An arginine on a strand of the target, rare lipoprotein A, is the landmark of this site, with loops from both chains of an antibody Fv gathered around it. All structures and effects here are predicted, and no binding measurements are involved.

Target sequence: MLKYKSIIILCALLVINANVQAKQIIHKLHGTASWYSYQKGNRSHKTASGEIFSPHKLTAAHKTLPFGTKVLVTNLDNRQSVLVTITDRGPFIKGRVVDLSKAAALKIGIKGIQKVSMQIVS

Starting antibody, numbered sequentially along each chain: VH: QVKLVQSGAEVKKPGASVKVSCKASGYTFTDYYTAWVRQAPGQGLEWIGEIYAKRGRTNYAQKFQGRATMTADTSTSTVYMELSSLRSEDTAVYYCARMNIPRLHYAVWGQGTTVTVSS VL: DIQMTQSPSSLSASVGDRVTITCQASQDVGYVLNWYQQKPGKAPKLLIYYIKRLQSGVPSRFSGSGSGTDYTFTISSLQPEDIATYYCQQSSNLTITFGGGTKVEIK

Folding the sequences together gives this model.
Amino acid sequence: MLKYKSIIILCALLVINANVQAKQIIHKLHGTASWYSYQKGNRSHKTASGEIFSPHKLTAAHKTLPFGTKVLVTNLDNRQSVLVTITDRGPFIKGRVVDLSKAAALKIGIKGIQKVSMQIVS
Amino acid sequence: QVKLVQSGAEVKKPGASVKVSCKASGYTFTDYYTAWVRQAPGQGLEWIGEIYAKRGRTNYAQKFQGRATMTADTSTSTVYMELSSLRSEDTAVYYCARMNIPRLHYAVWGQGTTVTVSS
Amino acid sequence: DIQMTQSPSSLSASVGDRVTITCQASQDVGYVLNWYQQKPGKAPKLLIYYIKRLQSGVPSRFSGSGSGTDYTFTISSLQPEDIATYYCQQSSNLTITFGGGTKVEIK
């Protein structure tokens, strides 16, 4: 009982420290990004957060970050950056760290798979 | 050690051009943007533009478009900035600075090059 | 180009005073807002990046805050070595701009 509560408190502290370390780790970890393809036949898509996907909003998918997390994504080639909100899960491909909405990808010049850096803001 | 070393002071007449150099060491030169920032006596910092050495990509402040030209020599890890049609208002200290990516700031600066434009 | 309007242009304060400098951008700078210190005859020194993150080795009396277009730089307790000119700077688009600077002096 006490060990289980200590594990929960440690996990909560690790989540707080992991958010700080995840900002540093994601900031230091480079990976690749792509972006969502909107297809005519898929007019309405609910994200894992339950929101309707919009290619015009500055949003992204991430494997594990809490929904609502704000992340600064930087294109490492042209140094352009965009602040996105995590609303979805994935991508589940080794090396791929984030999938961007069309608006977010266009803002930083991503046309296909691109090397990026991520920094958690909030 | 990461550092930027600039060429020496220049004195020019109005209408001439000046070319200032900035030699990089201690890092992979081609992976970074290098900017030029000037400061007239008693005035603030003015960003001129930048160059990405790997691709030769340049971005210039609107004020300097057409007057400033930046080039890079990857064999010597050196950036050049040429400013044409000089006026007395171009009298300033010219700094080069390395853009940190992904943080998008300037933590590494050259020592500055004084350019004086006088008749 | 994004205009950065910095206020005040100069100020004079006593050692130990709280100093506040503001920076207003003509548009949202998307988290990429930096603060620099410059002493006479020297290149600028980075103090703060990402609005509020302290660069390594920078004393904790320096802080930043703000969002959107409005940003604040604070020295919680002014020290004699803090006599300098301070600049805000944005990196949110292809062209970089600095604020006009704030000269800080000791009374």

That arginine, Arg79, forms a salt bridge with heavy-chain Glu50. The heavy chain also meets the target's Asp77–Asn78 loop, while the light chain covers target Leu72, Gln119 and Val121. Each mutant is compared with the reference, the best design so far.

## Mutant 1

We begin with heavy-chain Tyr52→Phe and Arg57→His, plus light-chain Tyr50→Gly and Arg53→Asn. Arg57 salt-bridges target Asp77, Tyr50 lies against target Leu72 and Gln119, and the other two only graze the target.

The predicted outcome for target engagement is a large loss. No reliable pose emerges, perhaps because a charge pair and an aromatic surface disappear together.

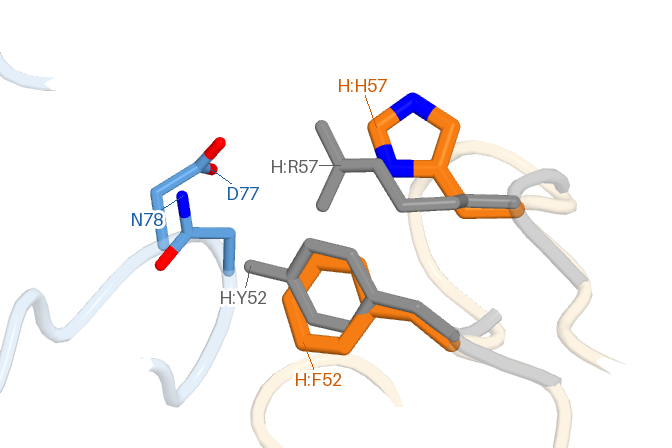
Heavy-chain Arg57→His and Tyr52→Phe are overlaid on the reference pose near target Asp77 and Asn78, with old side chains gray, new ones orange and target residues blue. The close-ups each come from a single predicted structure, whose polar contacts are dashed; the discussion ignores those that don't recur across predictions.

## Mutant 2

Heavy-chain Arg55→Asn and Met99→Asp replace a salt bridge to target Asp77 and a contact with target Arg79.

The prediction marks this as probably a much worse binder, with an uncertain pose. Asparagine cannot supply the positive charge, and aspartate may be costly to bury.

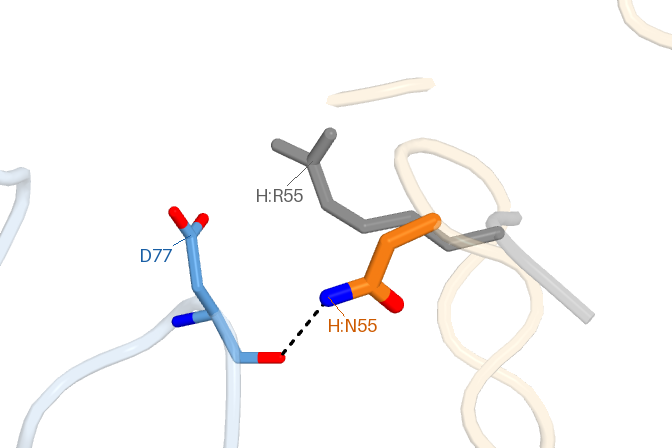
Heavy-chain Arg55→Asn is shown with target Asp77.

## Mutant 3

Light-chain Tyr31→Phe alters a ring resting on target Val121. Light-chain Asn93→Gln lengthens a residue whose backbone hydrogen-bonds to target Arg79.

These swaps render the antibody less potent in predicted binding. Both are conservative, and without a dependable pose the cause stays unclear.

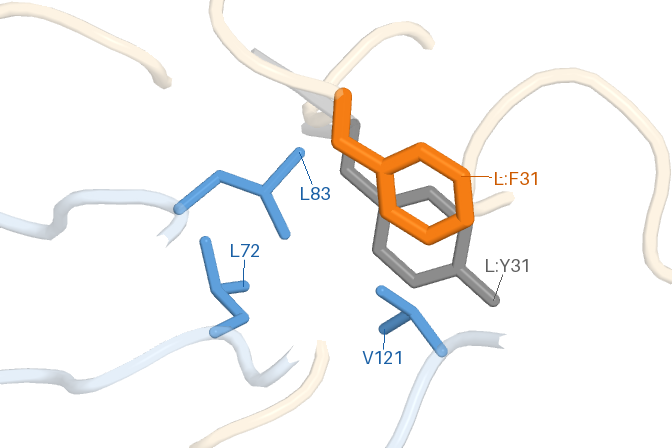
Light-chain Tyr31→Phe is shown with target Leu72, Leu83 and Val121.

## Mutant 4

Heavy-chain Arg55→His and Arg57→Tyr replace both arginines that pair with target Asp77.

The computed outcome is a large loss, and the antibody cannot be placed confidently. The acidic side chain is plausibly left without a charged partner.

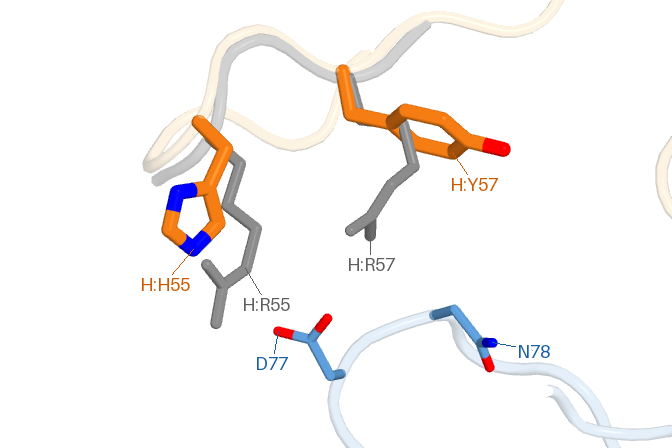
Heavy-chain Arg55→His and Arg57→Tyr are overlaid on the reference pose near target Asp77 and Asn78.

## Mutant 5

Heavy-chain Tyr52→Ser shrinks a residue that brushes target Asp77. Heavy-chain Arg57→Trp replaces a salt bridge to Asp77 and a hydrogen bond to its backbone.

The prediction points to a probably better binder, which becomes the reference. Trp57 lies against target Asp77 and Asn78, Ser52 makes no lasting contact, and heavy-chain Ile101 now reaches target Leu76. Broad packing may compensate for one salt bridge while Arg55 keeps the other.

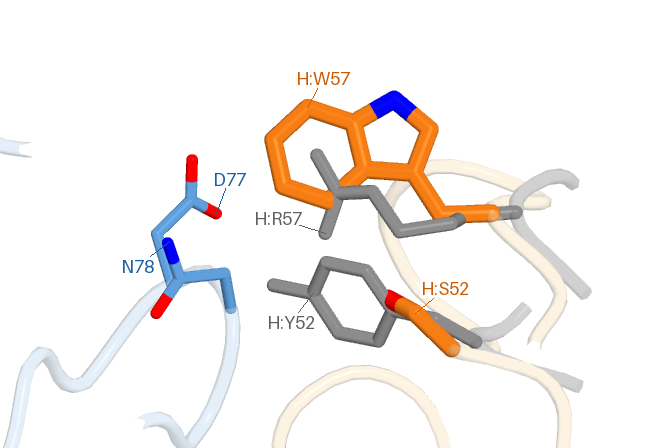
Heavy-chain Arg57→Trp and Tyr52→Ser are shown with target Asp77 and Asn78.

## Mutant 6

Next come heavy-chain Tyr33→Phe, Ile101→Leu and Pro102→Asp, with light-chain Tyr50→Phe. On the target, Tyr33 touches Arg79 and hydrogen-bonds to the Asn78 backbone, Ile101 meets Leu76 and Arg79, Pro102 meets Thr74 and Ser117, and Tyr50 covers Leu72 and Gln119.

The set renders the antibody more potent in modelled binding, and all four carry forward. Asp102 hydrogen-bonds to target His30 and Ser117. Phe33 trades its hydrogen bond for packing on target Asp77, Phe50 adds target Val121, and Leu101 keeps the same partners. The new polar bonds may help, although no swap is isolated.

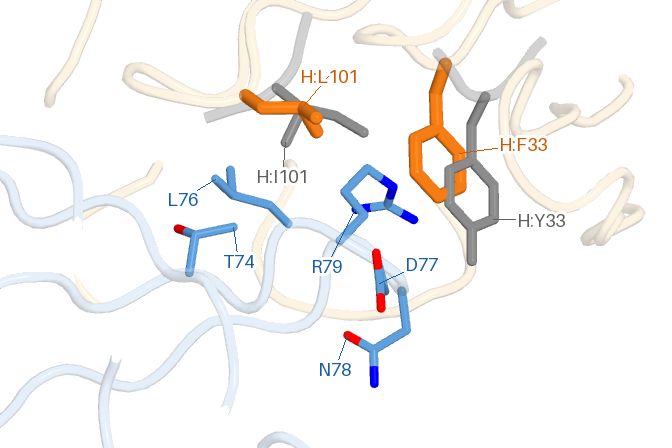
Heavy-chain Tyr33→Phe and Ile101→Leu are shown with target Thr74 and Leu76 through Arg79.

## Mutant 7

Heavy-chain Phe33→His changes the ring on target Asp77 through Arg79. Light-chain Phe50→Leu changes the one on target Leu72, Gln119 and Val121.

The predicted outcome is a loss. His33 only skims its neighbours, and Leu50 retains just Gln119. Reduced nonpolar coverage likely outweighs a new hydrogen bond from light-chain Arg53 to target Gln119.

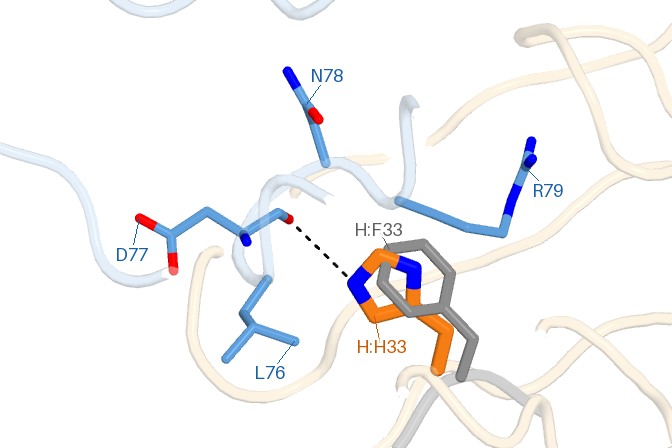
Heavy-chain Phe33→His is shown with target Leu76 through Arg79.

## Mutant 8

Heavy-chain Leu101→His alters a contact with target Leu76 and Arg79. Light-chain Arg53→Lys replaces a hydrogen-bond donor to the target's Ile120 backbone.

Computationally, this is probably a much worse binder, with no settled pose. Histidine may suit the greasy contact poorly, and lysine has less reach than arginine.

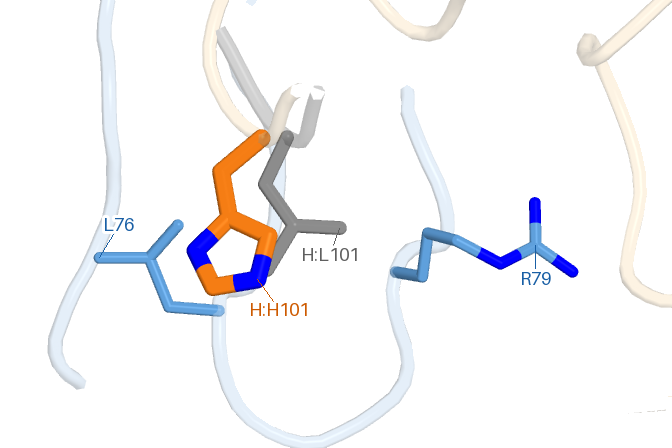
Heavy-chain Leu101→His is shown with target Leu76 and Arg79.

## Mutant 9

Heavy-chain Leu104→Met changes a residue loosely adjoining target Arg79. Light-chain Tyr31→Trp enlarges one that now both touches target Val121 and hydrogen-bonds to its backbone.

The pair renders the antibody far less potent in predicted binding. Met104 meets Arg79, and Trp31 spreads across target Leu83, Val121 and Ser122. However, the hydrogen bond disappears and heavy-chain Phe33 leaves target Asn78, so the added bulk may disturb the fit.

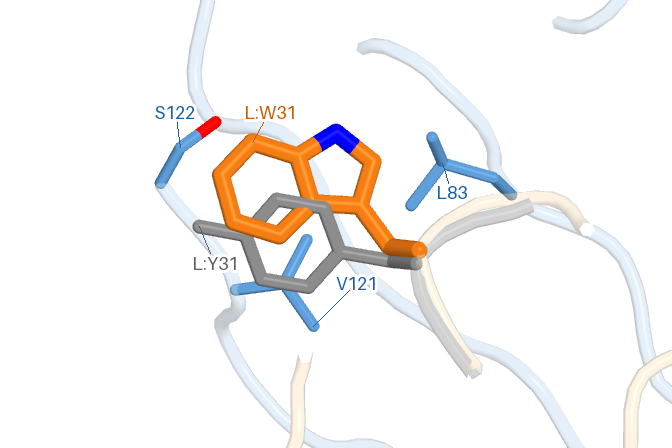
Light-chain Tyr31→Trp is shown with target Leu83, Val121 and Ser122.

## Mutant 10

Heavy-chain Leu104→Phe and light-chain Gly30→Glu enlarge two residues that lightly touch target Leu72 and its surroundings.

The modelled outcome is a large loss, without a trustworthy pose. Crowding, or a charge beside the target's leucines, could be responsible.

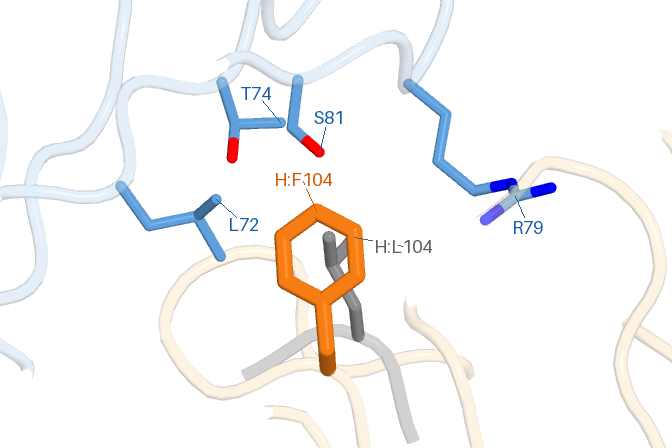
Heavy-chain Leu104→Phe is shown with target Leu72, Thr74, Arg79 and Ser81.

## Mutant 11

Heavy-chain Ser52→Asn changes a residue with no stable contact, and light-chain Tyr31→Lys replaces the ring on target Val121.

The prediction indicates a probably worse binder. Asn52 hydrogen-bonds to the target's Asp77 backbone. Lys31 touches target Leu83 and Val121 but lacks tyrosine's hydrogen bond, which may matter more than the new one.

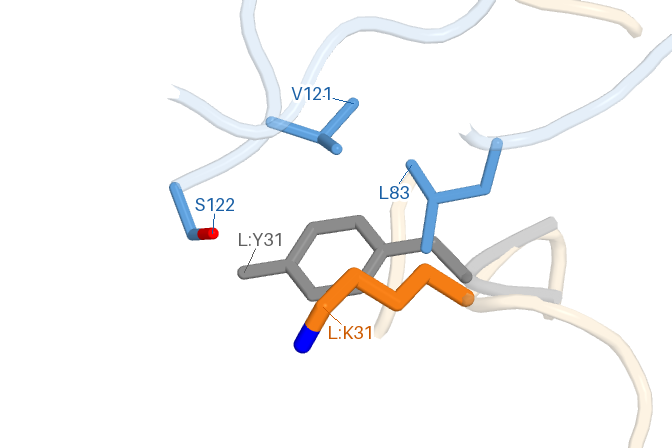
Light-chain Tyr31→Lys is shown with target Leu83, Val121 and Ser122.

## Mutant 12

Heavy-chain Arg55→Tyr removes the remaining salt bridge to target Asp77, while light-chain Ile96→Val shortens a contact with target Arg79.

These swaps render the antibody much less potent in computed binding, and its placement is uncertain. As in mutants 2 and 4, losing Arg55 is a likely contributor.

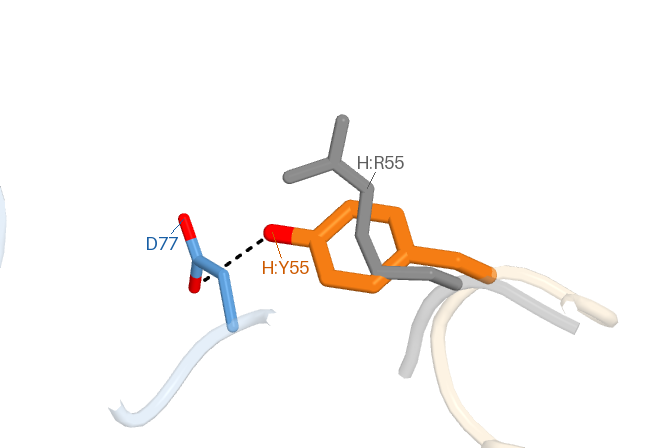
Heavy-chain Arg55→Tyr is shown with target Asp77.

## Mutant 13

Heavy-chain Lys54→Thr and Arg103→Leu join light-chain Val32→Tyr and Ser91→Lys. Val32 sits against target Leu72, while the others graze target Asp77, Gln119 and Arg79, respectively.

The predicted outcome is a large loss, with no convincing pose. Tyr32 may be too bulky, and Lys91 may repel Arg79.

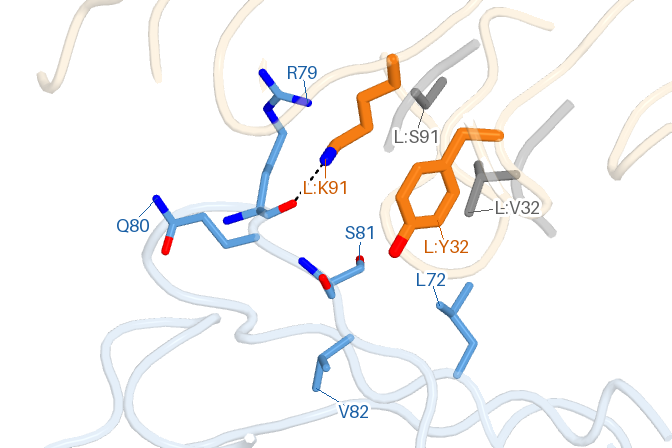
Light-chain Val32→Tyr and Ser91→Lys are shown with target Leu72 and Arg79 through Val82.

## Mutant 14

Heavy-chain Trp57→Arg returns the original residue to a position touching target Asp77 and Asn78. Light-chain Asn93→Gly trims a residue whose backbone bonds to target Arg79.

By prediction this is probably a better binder, and it becomes the reference. Arg57 regains its salt bridge and backbone hydrogen bond with Asp77 while still touching Asn78. Gly93 keeps its bond, and the light-chain Ser91 backbone adds another to Arg79. Restored charge pairing and a more pliable loop may both contribute.

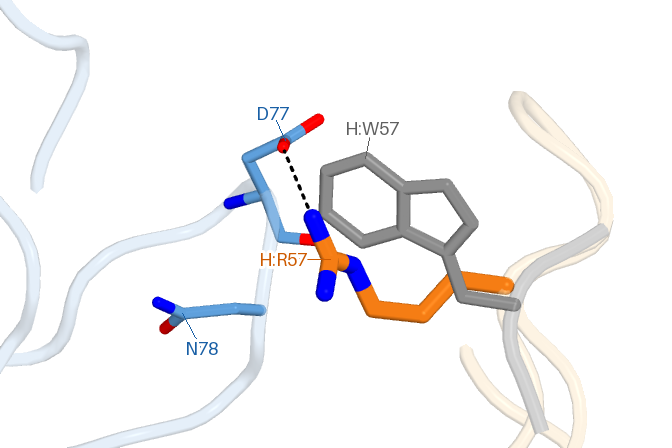
Heavy-chain Trp57→Arg is shown with target Asp77 and Asn78.

## Mutant 15

Heavy-chain Phe33→Pro removes the ring on target Asp77 through Arg79. Light-chain Leu94→Ile alters another backbone partner of Arg79.

The pair renders the antibody neither more nor less potent in predicted binding, so the reference stays. Ile94 preserves the bond, while Pro33 loses steady contact and heavy-chain Arg57 approaches the like-charged Arg79. New packing of heavy-chain Leu104 on Arg79 may compensate.

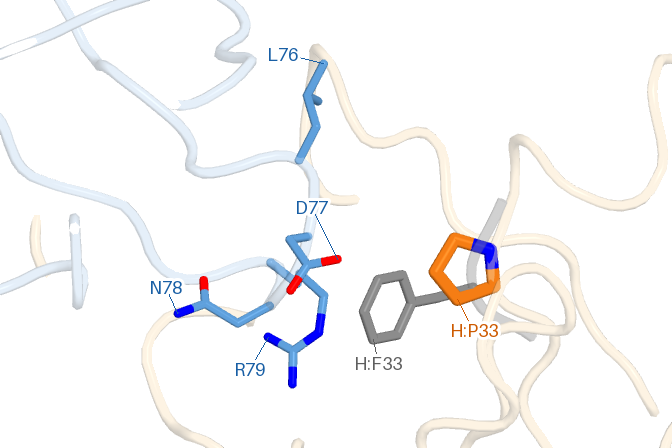
Heavy-chain Phe33→Pro is shown with target Leu76 through Arg79.

## Mutant 16

Heavy-chain Glu50→Trp replaces the salt bridge to target Arg79, and heavy-chain Leu101→Tyr enlarges the contact with target Leu76 and Arg79.

The computed outcome is a large loss, and the pose is unresolved. Arg79 presumably loses its countercharge while being crowded by two rings.

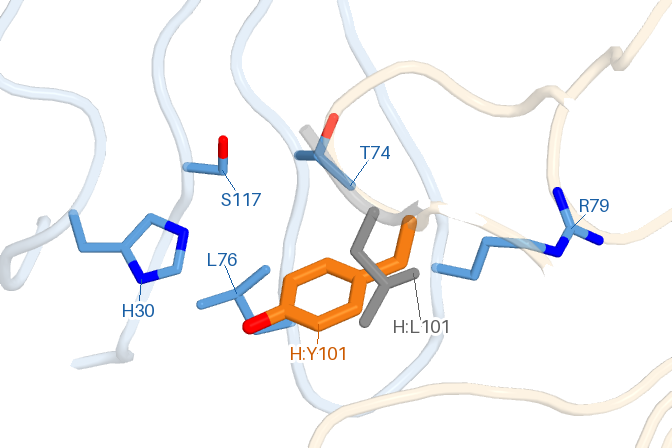
Heavy-chain Leu101→Tyr is overlaid on the reference pose near target His30, Thr74, Leu76, Arg79 and Ser117.

## What the site asks for

Mutant 14 is the best overall, with a confidently modelled interface and far better predicted binding than the start. It carries heavy-chain Tyr33→Phe, Tyr52→Ser, Ile101→Leu and Pro102→Asp, plus light-chain Tyr50→Phe and Asn93→Gly.

Final sequence: VH: QVKLVQSGAEVKKPGASVKVSCKASGYTFTDYFTAWVRQAPGQGLEWIGEISAKRGRTNYAQKFQGRATMTADTSTSTVYMELSSLRSEDTAVYYCARMNLDRLHYAVWGQGTTVTVSS VL: DIQMTQSPSSLSASVGDRVTITCQASQDVGYVLNWYQQKPGKAPKLLIYFIKRLQSGVPSRFSGSGSGTDYTFTISSLQPEDIATYYCQQSSGLTITFGGGTKVEIK

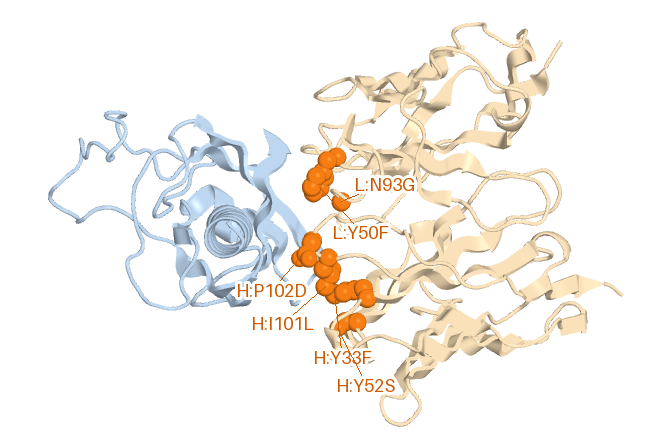
The final complex shows the target in pale blue, the antibody in pale orange and side chains that differ from the start as orange spheres.

Because swaps came in groups, lessons about single positions remain inferences. The predictions favor surrounding target Arg79 with an acid at heavy-chain 50, aliphatic side chains at heavy-chain 99 and 101 and light-chain 96, and backbone hydrogen bonds from light-chain 91, 93 and 94. For target Asp77 they favor arginine at heavy-chain 55 and, less strictly, 57. Heavy-chain Asp102 suits target His30 and Ser117, while the ring at heavy-chain 33 appears negotiable.

Across target Leu72, Leu83 and Val121, the predictions favor light-chain Tyr31, a compact Val32 and an aromatic at 50, with Arg53 reaching the target's Ile120 backbone. They argue against leaving Asp77 or Arg79 without a countercharge, placing rings at heavy-chain 101 or 104, and adding charges beside the target's hydrophobic patch.